# Shaping a Minibinder for Chorismate Mutase

An arginine near the start of a helix marks this site on chorismate mutase from Collimonas, offering both a positive charge and a long side chain to pack against. The starting design, a 64-residue minibinder, meets the site with two helices and the loops at either end. Every structure and binding effect described here is predicted by computation rather than measured.

Target sequence: MKFSKTPSLGKFFACWFLLFLLAGCQGMAPAPGAADAAQVDRLLTLIDQRLAVAPLVAKAKWNSGGAVNDPPREQLILDAVVAQAKGLDPVFARRFFQAQFDASKAMQLGLHAQWRRQGQGRFDDAPDLGRDVRPVLDRLTPELIAELEKIQPILAQPGMAAYIAMRSKVLVRGDLDGEPRRVALQGWLKN

Starting binder: VKEYEERSPEEQREIVRELKRLLEEALEMEREALRRGDPAGVAEARRAIKRVYDLVMPYAPPDS

Folding the sequences together gives this model.
């Protein structure tokens, strides 16, 4: 205890510790403050909740044979969401929601490919899309817009893109080797 | 409200076309009010945009 305070050995460990701390700071930007970190985590939780809907949609479309892609309808929805998101830069908002739509499609297409390889039959537990899924997406869209209004002003902070990517590996589902998660983060991170 | 998926392909295309038209009209109202410096006109246009959004979202695909 007293010897752990000895300057000669303490100075050597302190210098090595300071070099380690400085190297850590040189290799990574400072972590965001607690309030900003909480906002990031809230955004990522909402992204995960939205992506969690995709397996349910995939089951319903597997049973029905319905198309995963509907570009004209998807563009109308994207245009409406961007128009509603008045507190956001429209380019940022469009990139963000395009990424979420693409991540959902990546999840559904990847699951369908997996089920095709497995010879999966009809699911007995497929949801009704209008009753079971639509209300969830209707709730999540305005919640995402509101959270993005808080995130948009902090995205330019040094290291924020890396922090969001790191936290996403904890908070966003890693189905299909994390491909839908990677797609959900494409195009809207500043760095 | 009849589900989008239960409609014919022709009905689906018409719904998308009509809702796109309504959205563009509301957005043009906003642009015009902004150009003339009319805050009340901007507020009115944004209420119209919200009404169109509420008409569009029931037709959102479940993966959008």
């Amino acid at each position: 205890m007293k010897f752990s305070k000895t300057p000669s050995l303490g100075k050597f460990f302190a210098c090595w510790f300071l070099l380690f701390l400085l190297a850590g700071c040189q290799g990574m930007a400072p972590a965001p403050g607690a309030a900003d970190a909480a906002q990031v985590d809230r955004l990522l939780t909402l992204i995960d909740q939205r992506l969690a809907v995709a397996p349910l949609v995939a089951k319903a479309k597997w049973n029905s044979g319905g198309a995963v892609n509907d570009p004209p309808r998807e563009q109308l929805i994207l245009d409406a969401v961007v128009a509603q998101a008045k507190g956001l830069d429209p380019v940022f908002a469009r990139r963000f929601f395009q990424a979420q739509f693409d991540a959902s499609k990546a999840m559904q297409l990847g699951l369908h490919a997996q089920w095709r390889r497995q010879g999966q039959g009809r699911f007995d537990d497929a949801p009704d899309l209008g009753r079971d899924v639509r209300p969830v997406l209707d709730r999540l869209t305005p919640e995402l817009i509101a959270e993005l209004e808080k995130i948009q002003p902090i995205l330019a902070q040094p290291g924020m893109a890396a922090y969001i990517a790191m936290r996403s590996k904890v908070l966003v589902r890693g189905d299909l080797d994390g491909e839908p998660r990677r797609v959900a983060l494409q195009g809207w991170l500043k760095n | 409200v009849k589900e989008y998926e239960e409609r014919s392909p022709e009905e689906q295309r018409e719904i998308v076309r009509e809702l796109k038209r309504l959205l563009e009209e509301a957005l043009e109202m906003e642009r015009e009010a902004l150009r003339r410096g009319d805050p009340a006109g901007v507020a009115e246009a944004r209420r119209a945009i919200k009404r169109v959004y509420d008409l569009v979202m029931p037709y959102a695909p479940p993966d959008s």

Each mutant is compared with the reference, the best design so far, which at first is the starting binder. All swaps are in the binder.

## 1. L23E and M57R

Binder L23, in the first helix, rests on target D79 and A80, while M57, in the second, touches target I77. Together the swaps are predicted to destabilize the complex severely.

No reliable binding pose emerges. Glutamate may be repelled by target D79, and arginine may be costly to bury against isoleucine, but the two effects cannot be separated.

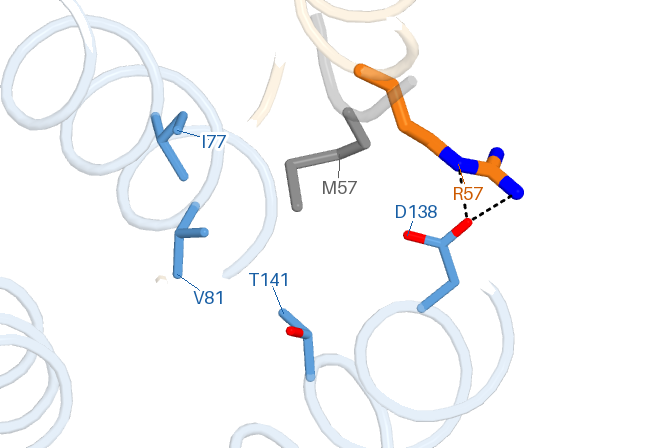
M57R beside target I77, V81, D138 and T141, with the old side chain gray, the new one orange and target residues blue. The close-ups each come from a single predicted structure, whose polar contacts are dashed; the text follows the consensus of the predictions, so the two can differ.

## 2. I49W and A60M

Binder I49, in the second helix, contacts target A83. A60, in the binder's tail, touches target I77 and makes backbone hydrogen bonds with R73 and R134. Predicted affinity falls steeply.

The mutant cannot be placed on the target with confidence. Both swaps add bulk, so crowding at either position is plausible.

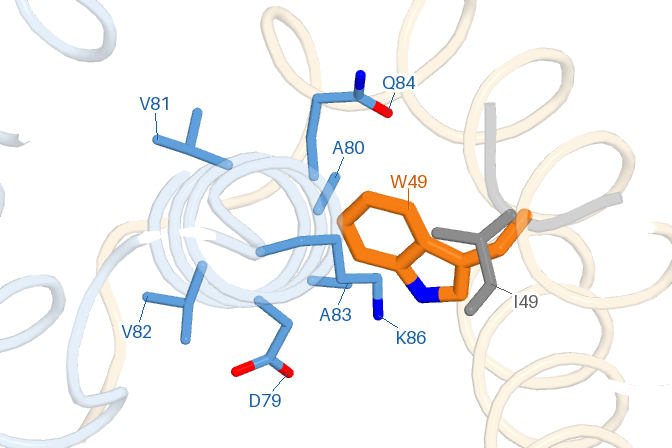
I49W, overlaid on the reference pose, near target D79, A80, A83, Q84 and K86.

## 3. L27A and Y53F

Binder L27, in the first helix, meets target A83, and Y53, in the second, lies across target A80, V81 and Q84. This mutant is predicted to bind worse.

Binder F53 keeps the same neighbors, but A27 makes no lasting contact, and Y59 and A60 lose their backbone hydrogen bonds with target R73. Either the lost leucine packing or the missing tyrosine hydroxyl could be responsible.

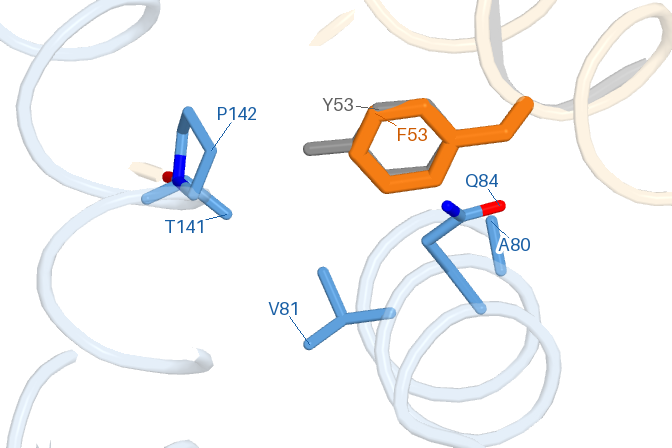
Y53F with target A80, V81, Q84, T141 and P142.

## 4. Y4E and Y53M

Binder Y4, in the opening loop, leans on target R73, while binder Y53 covers target A80, V81 and Q84. The pair is predicted to be very harmful.

There is no dependable pose to inspect. Flexible side chains may be poor substitutes for broad aromatic rings, although neither swap can be blamed alone.

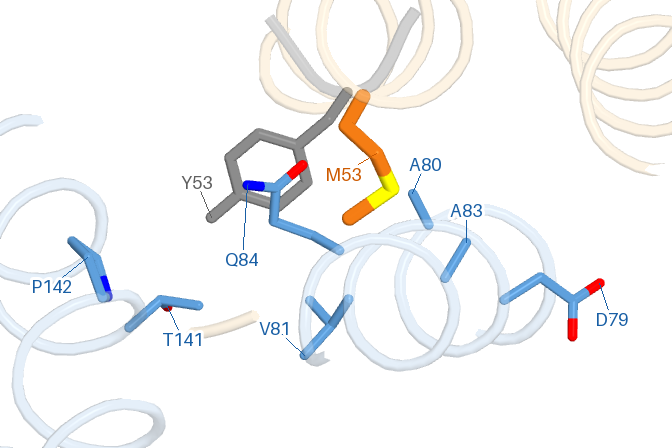
Y53M, overlaid on the reference pose, near target A80, V81, Q84 and T141.

## 5. S64F

The binder's last residue, S64, touches target I77 and F101 and makes a backbone hydrogen bond with R50. The swap is predicted to boost binding, and the mutant becomes the reference.

F64 retains those contacts and reaches target E74 and K105, while binder D63 now touches target V57. The tail seems to sit more snugly in this design, though that need not depend on an aromatic ring.

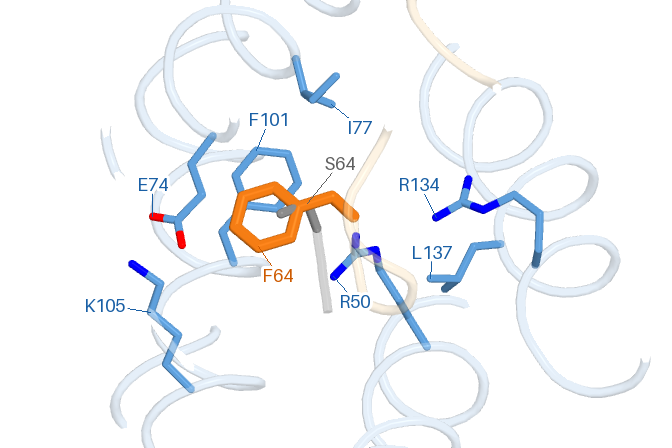
S64F among target R50, E74, I77, F101 and K105.

## 6. E5D and P58F

Binder E5, in the opening loop, forms a salt bridge with target R73. P58, near the end of the binder's second helix, has no persistent contact. Predicted affinity rises sharply, and both swaps join S64F in the reference.

D5 gives up the bridge and only grazes target L129, while F58 makes a backbone hydrogen bond with target R134. Binder E3 gains a salt bridge with target R134, Y4 a hydrogen bond with target D70, and A60 packing against target R73. Binder M57 and A60 leave target I77, and Y59 loses its bond with target R73. Removing proline's constraint or shortening the acid may let both ends settle differently, but the credit belongs to the pair.

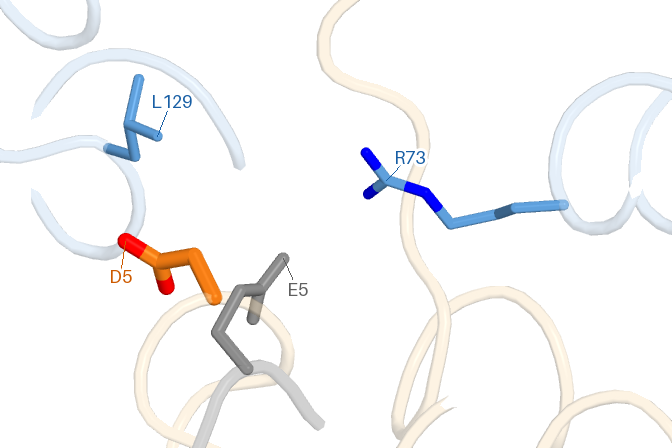
E5D with target R73 and L129.

## 7. F64T

Binder F64 now lies against target R73, E74, I77, F101 and K105, with its backbone bond to R50 intact. Threonine is predicted to be harmless but no help, so the reference stays.

T64 makes backbone hydrogen bonds with target R50 and S104 and packs only against K105. Binder F58 loses its bond with target R134, and A60 leaves target R73. The ring's broad packing appears dispensable in this background.

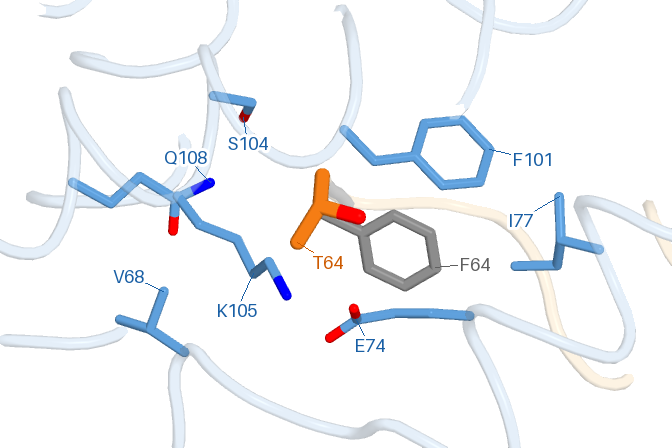
F64T near target E74, I77, F101, S104 and K105.

## 8. K20G and F64A

Binder K20, in the first helix, just brushes target L76, whereas F64 nestles among target R73, E74, I77, F101 and K105. Predicted affinity holds about level, and neither swap is kept.

G20 still skims target L76. A64 retains the bond with target R50 and touches F101 and K105, while binder F58 loses its bond with target R134. Unless the swaps offset each other, neither original side chain seems essential.

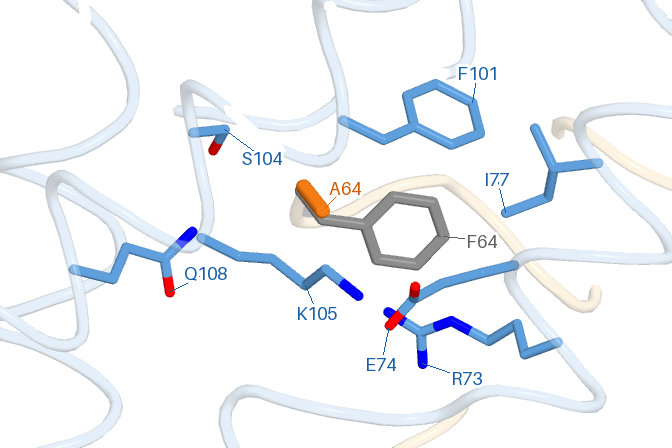
F64A near target R73, E74, I77, F101 and K105.

## 9. F64M

A flexible nonpolar chain replaces the binder ring that spans target R73, E74, I77, F101 and K105. The mutant is predicted to bind about as well as the reference, which stands.

M64 contacts target E74, I77 and F101, while binder A60 parts from target R73. The backbone bond with target R50 persists, which may explain the tolerance. Serine makes that bond too, however, so the contacts do not fully explain the earlier gain from S64F.

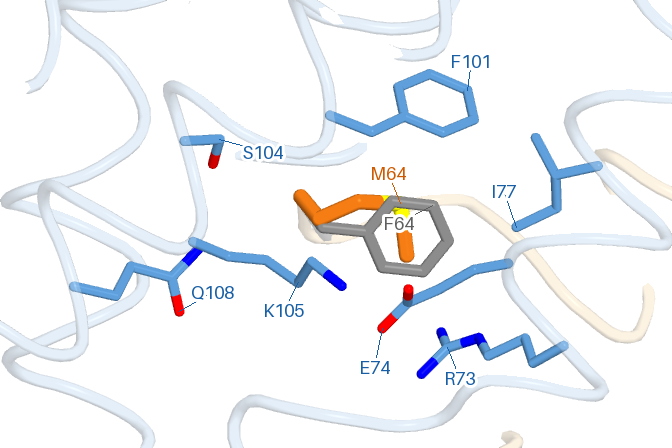
F64M beside target E74, I77, F101, K105 and Q108.

## 10. V16Y and E30T

In the binder's first helix, V16 sits against target P72, R73 and L76, and E30 forms a salt bridge with target K86. The swaps are predicted to diminish binding and are dropped.

Y16 keeps valine's partners, but T30 has no regular contact. Binder E3 and F58 both release target R134, although D63 gains a backbone hydrogen bond with target K61. The missing bridge to target K86 is one possible cause, and tyrosine's bulk is another.

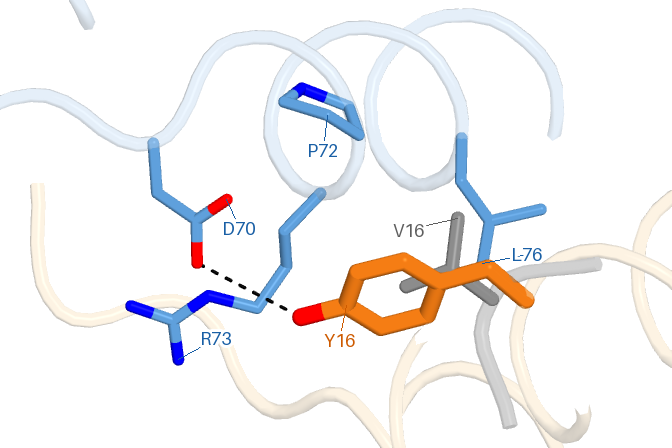
V16Y with target D70, P72, R73 and L76.

## 11. E3K

Binder E3, in the opening loop, pairs with target R134. Reversing its charge leaves predicted affinity essentially unchanged, and the reference keeps glutamate.

K3 forms a salt bridge with target D128 instead, and binder F58 loses its bond with target R134. With both charges available nearby, the loop can probably trade partners.

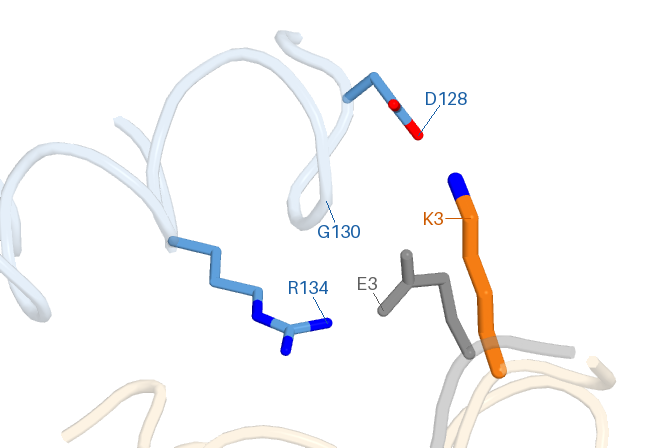
E3K with target D128, G130 and R134.

## 12. E3D and F64V

These swaps shorten the binder acid that bridges to target R134 and remove the ring lying among target R73, E74, I77, F101 and K105. They are predicted to be neutral and are not carried forward.

D3 scarcely reaches target R134, while V64 keeps the bond with target R50 and touches E74, F101 and K105. Binder F58 and A60 lose their respective links to target R134 and R73. These contacts seem to contribute little.

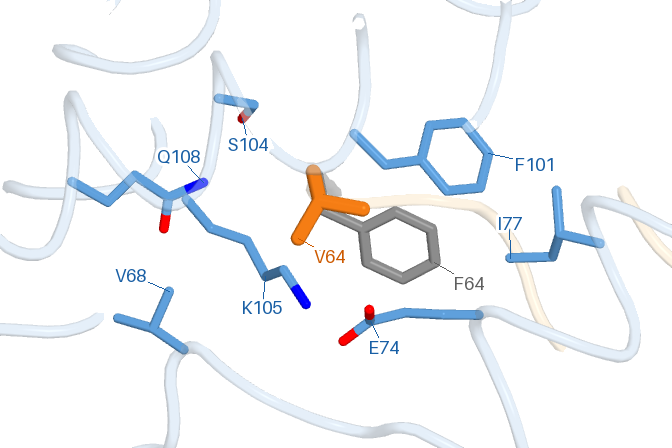
F64V near target V68, E74, I77, F101 and K105.

## 13. K20W

Binder K20 makes only glancing contact with target L76. Tryptophan here is predicted to destabilize the complex greatly, so lysine stays.

W20 presses against target R73, L76 and I77, and the binder shifts. Its L23, E24 and L27 move onto target L76, while E3 loses target R134 and Y4 loses target D70 and R73. The large ring probably gains its contacts by pushing the rest of the interface out of place.

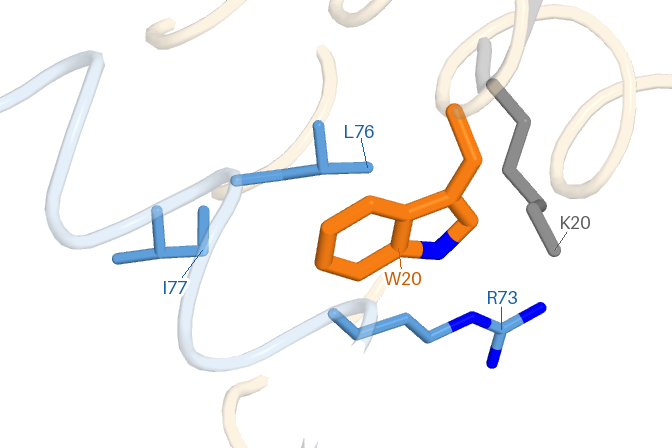
K20W, with the reference binder overlaid on the new pose, beside target R73, L76 and I77.

## 14. F58L

Binder F58 engages target R134 through a backbone hydrogen bond. Leucine is predicted to neither boost nor diminish binding appreciably, and the reference is retained.

L58 makes the same bond. This suggests that any contribution from P58F comes from removing proline more than from adding a ring.

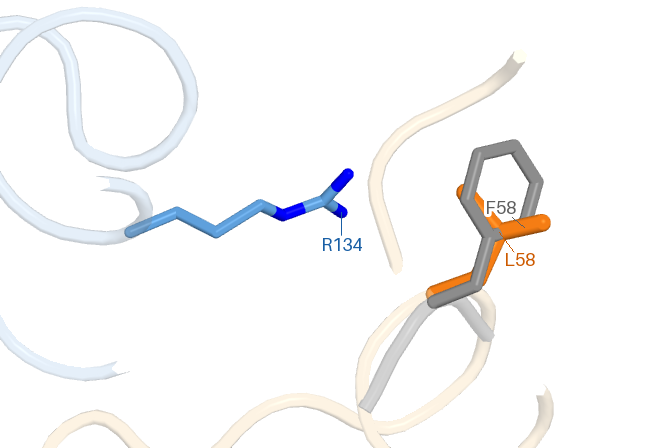
F58L with target R134.

## 15. L23H

Binder L23 lies against target D79 and A80. Histidine is predicted to be harmless, with no gain, and is not adopted.

H23 keeps contact with target D79 alone. The position apparently accepts some polarity, so the predicted harm in mutant 1 more likely reflects the negative charge, M57R, or both.

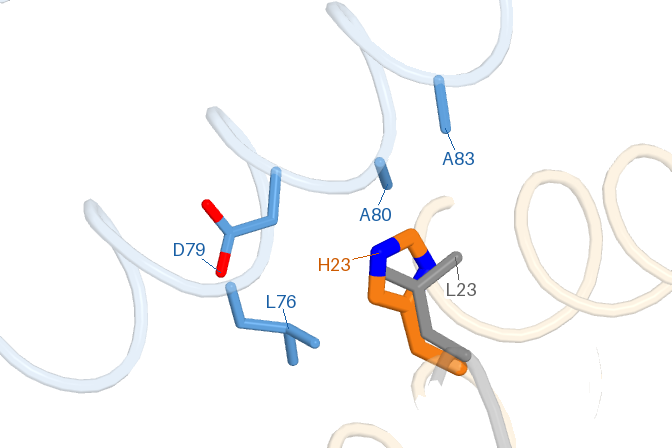
L23H with target L76, D79, A80 and A83.

## What the target wants

The best design is mutant 6, carrying E5D, P58F and S64F. It is predicted to bind far better than the starting binder, with a confidently modelled interface.

Final binder: VKEYDERSPEEQREIVRELKRLLEEALEMEREALRRGDPAGVAEARRAIKRVYDLVMFYAPPDF

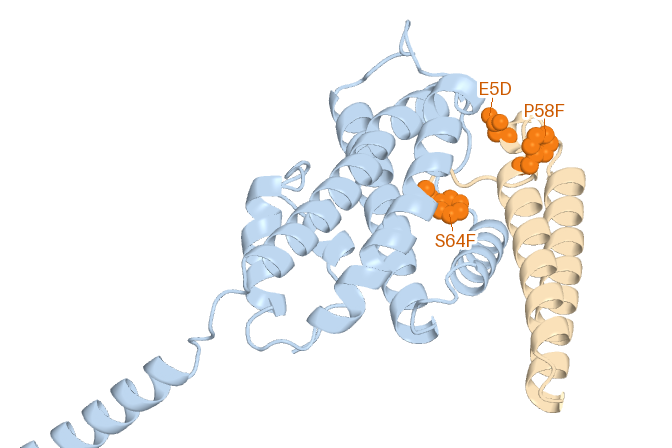
The final complex, with the target pale blue, the binder pale orange and the side chains from E5D, P58F and S64F as orange spheres.

The predictions favor a largely nonpolar binder face, made of V16, L19, L23, I49, Y53 and V56, along the target helix from P72 to Q84. At its edges, binder Y4 lays a ring against target R73, and E30 supplies an acid for target K86. Binder Y4, L27, E30 and Y53 seem worth preserving, though the evidence comes only from paired swaps.

In the tail, binder D63 pairs with target K61 and R73, and the backbone bond from position 64 reaches target R50. Phenylalanine is favored over serine there in the starting binder, yet smaller residues serve about equally once E5D and P58F are present. Binder position 58 accepts phenylalanine or leucine, position 23 leucine or histidine, and position 3 either charge.

The clearest thing to avoid is tryptophan at binder position 20. The predictions also disfavor charging positions 23 and 57 together, enlarging 49 and 60 together, or removing the rings at both 4 and 53. They favor side chains that preserve the overall fit over those that merely add contacts.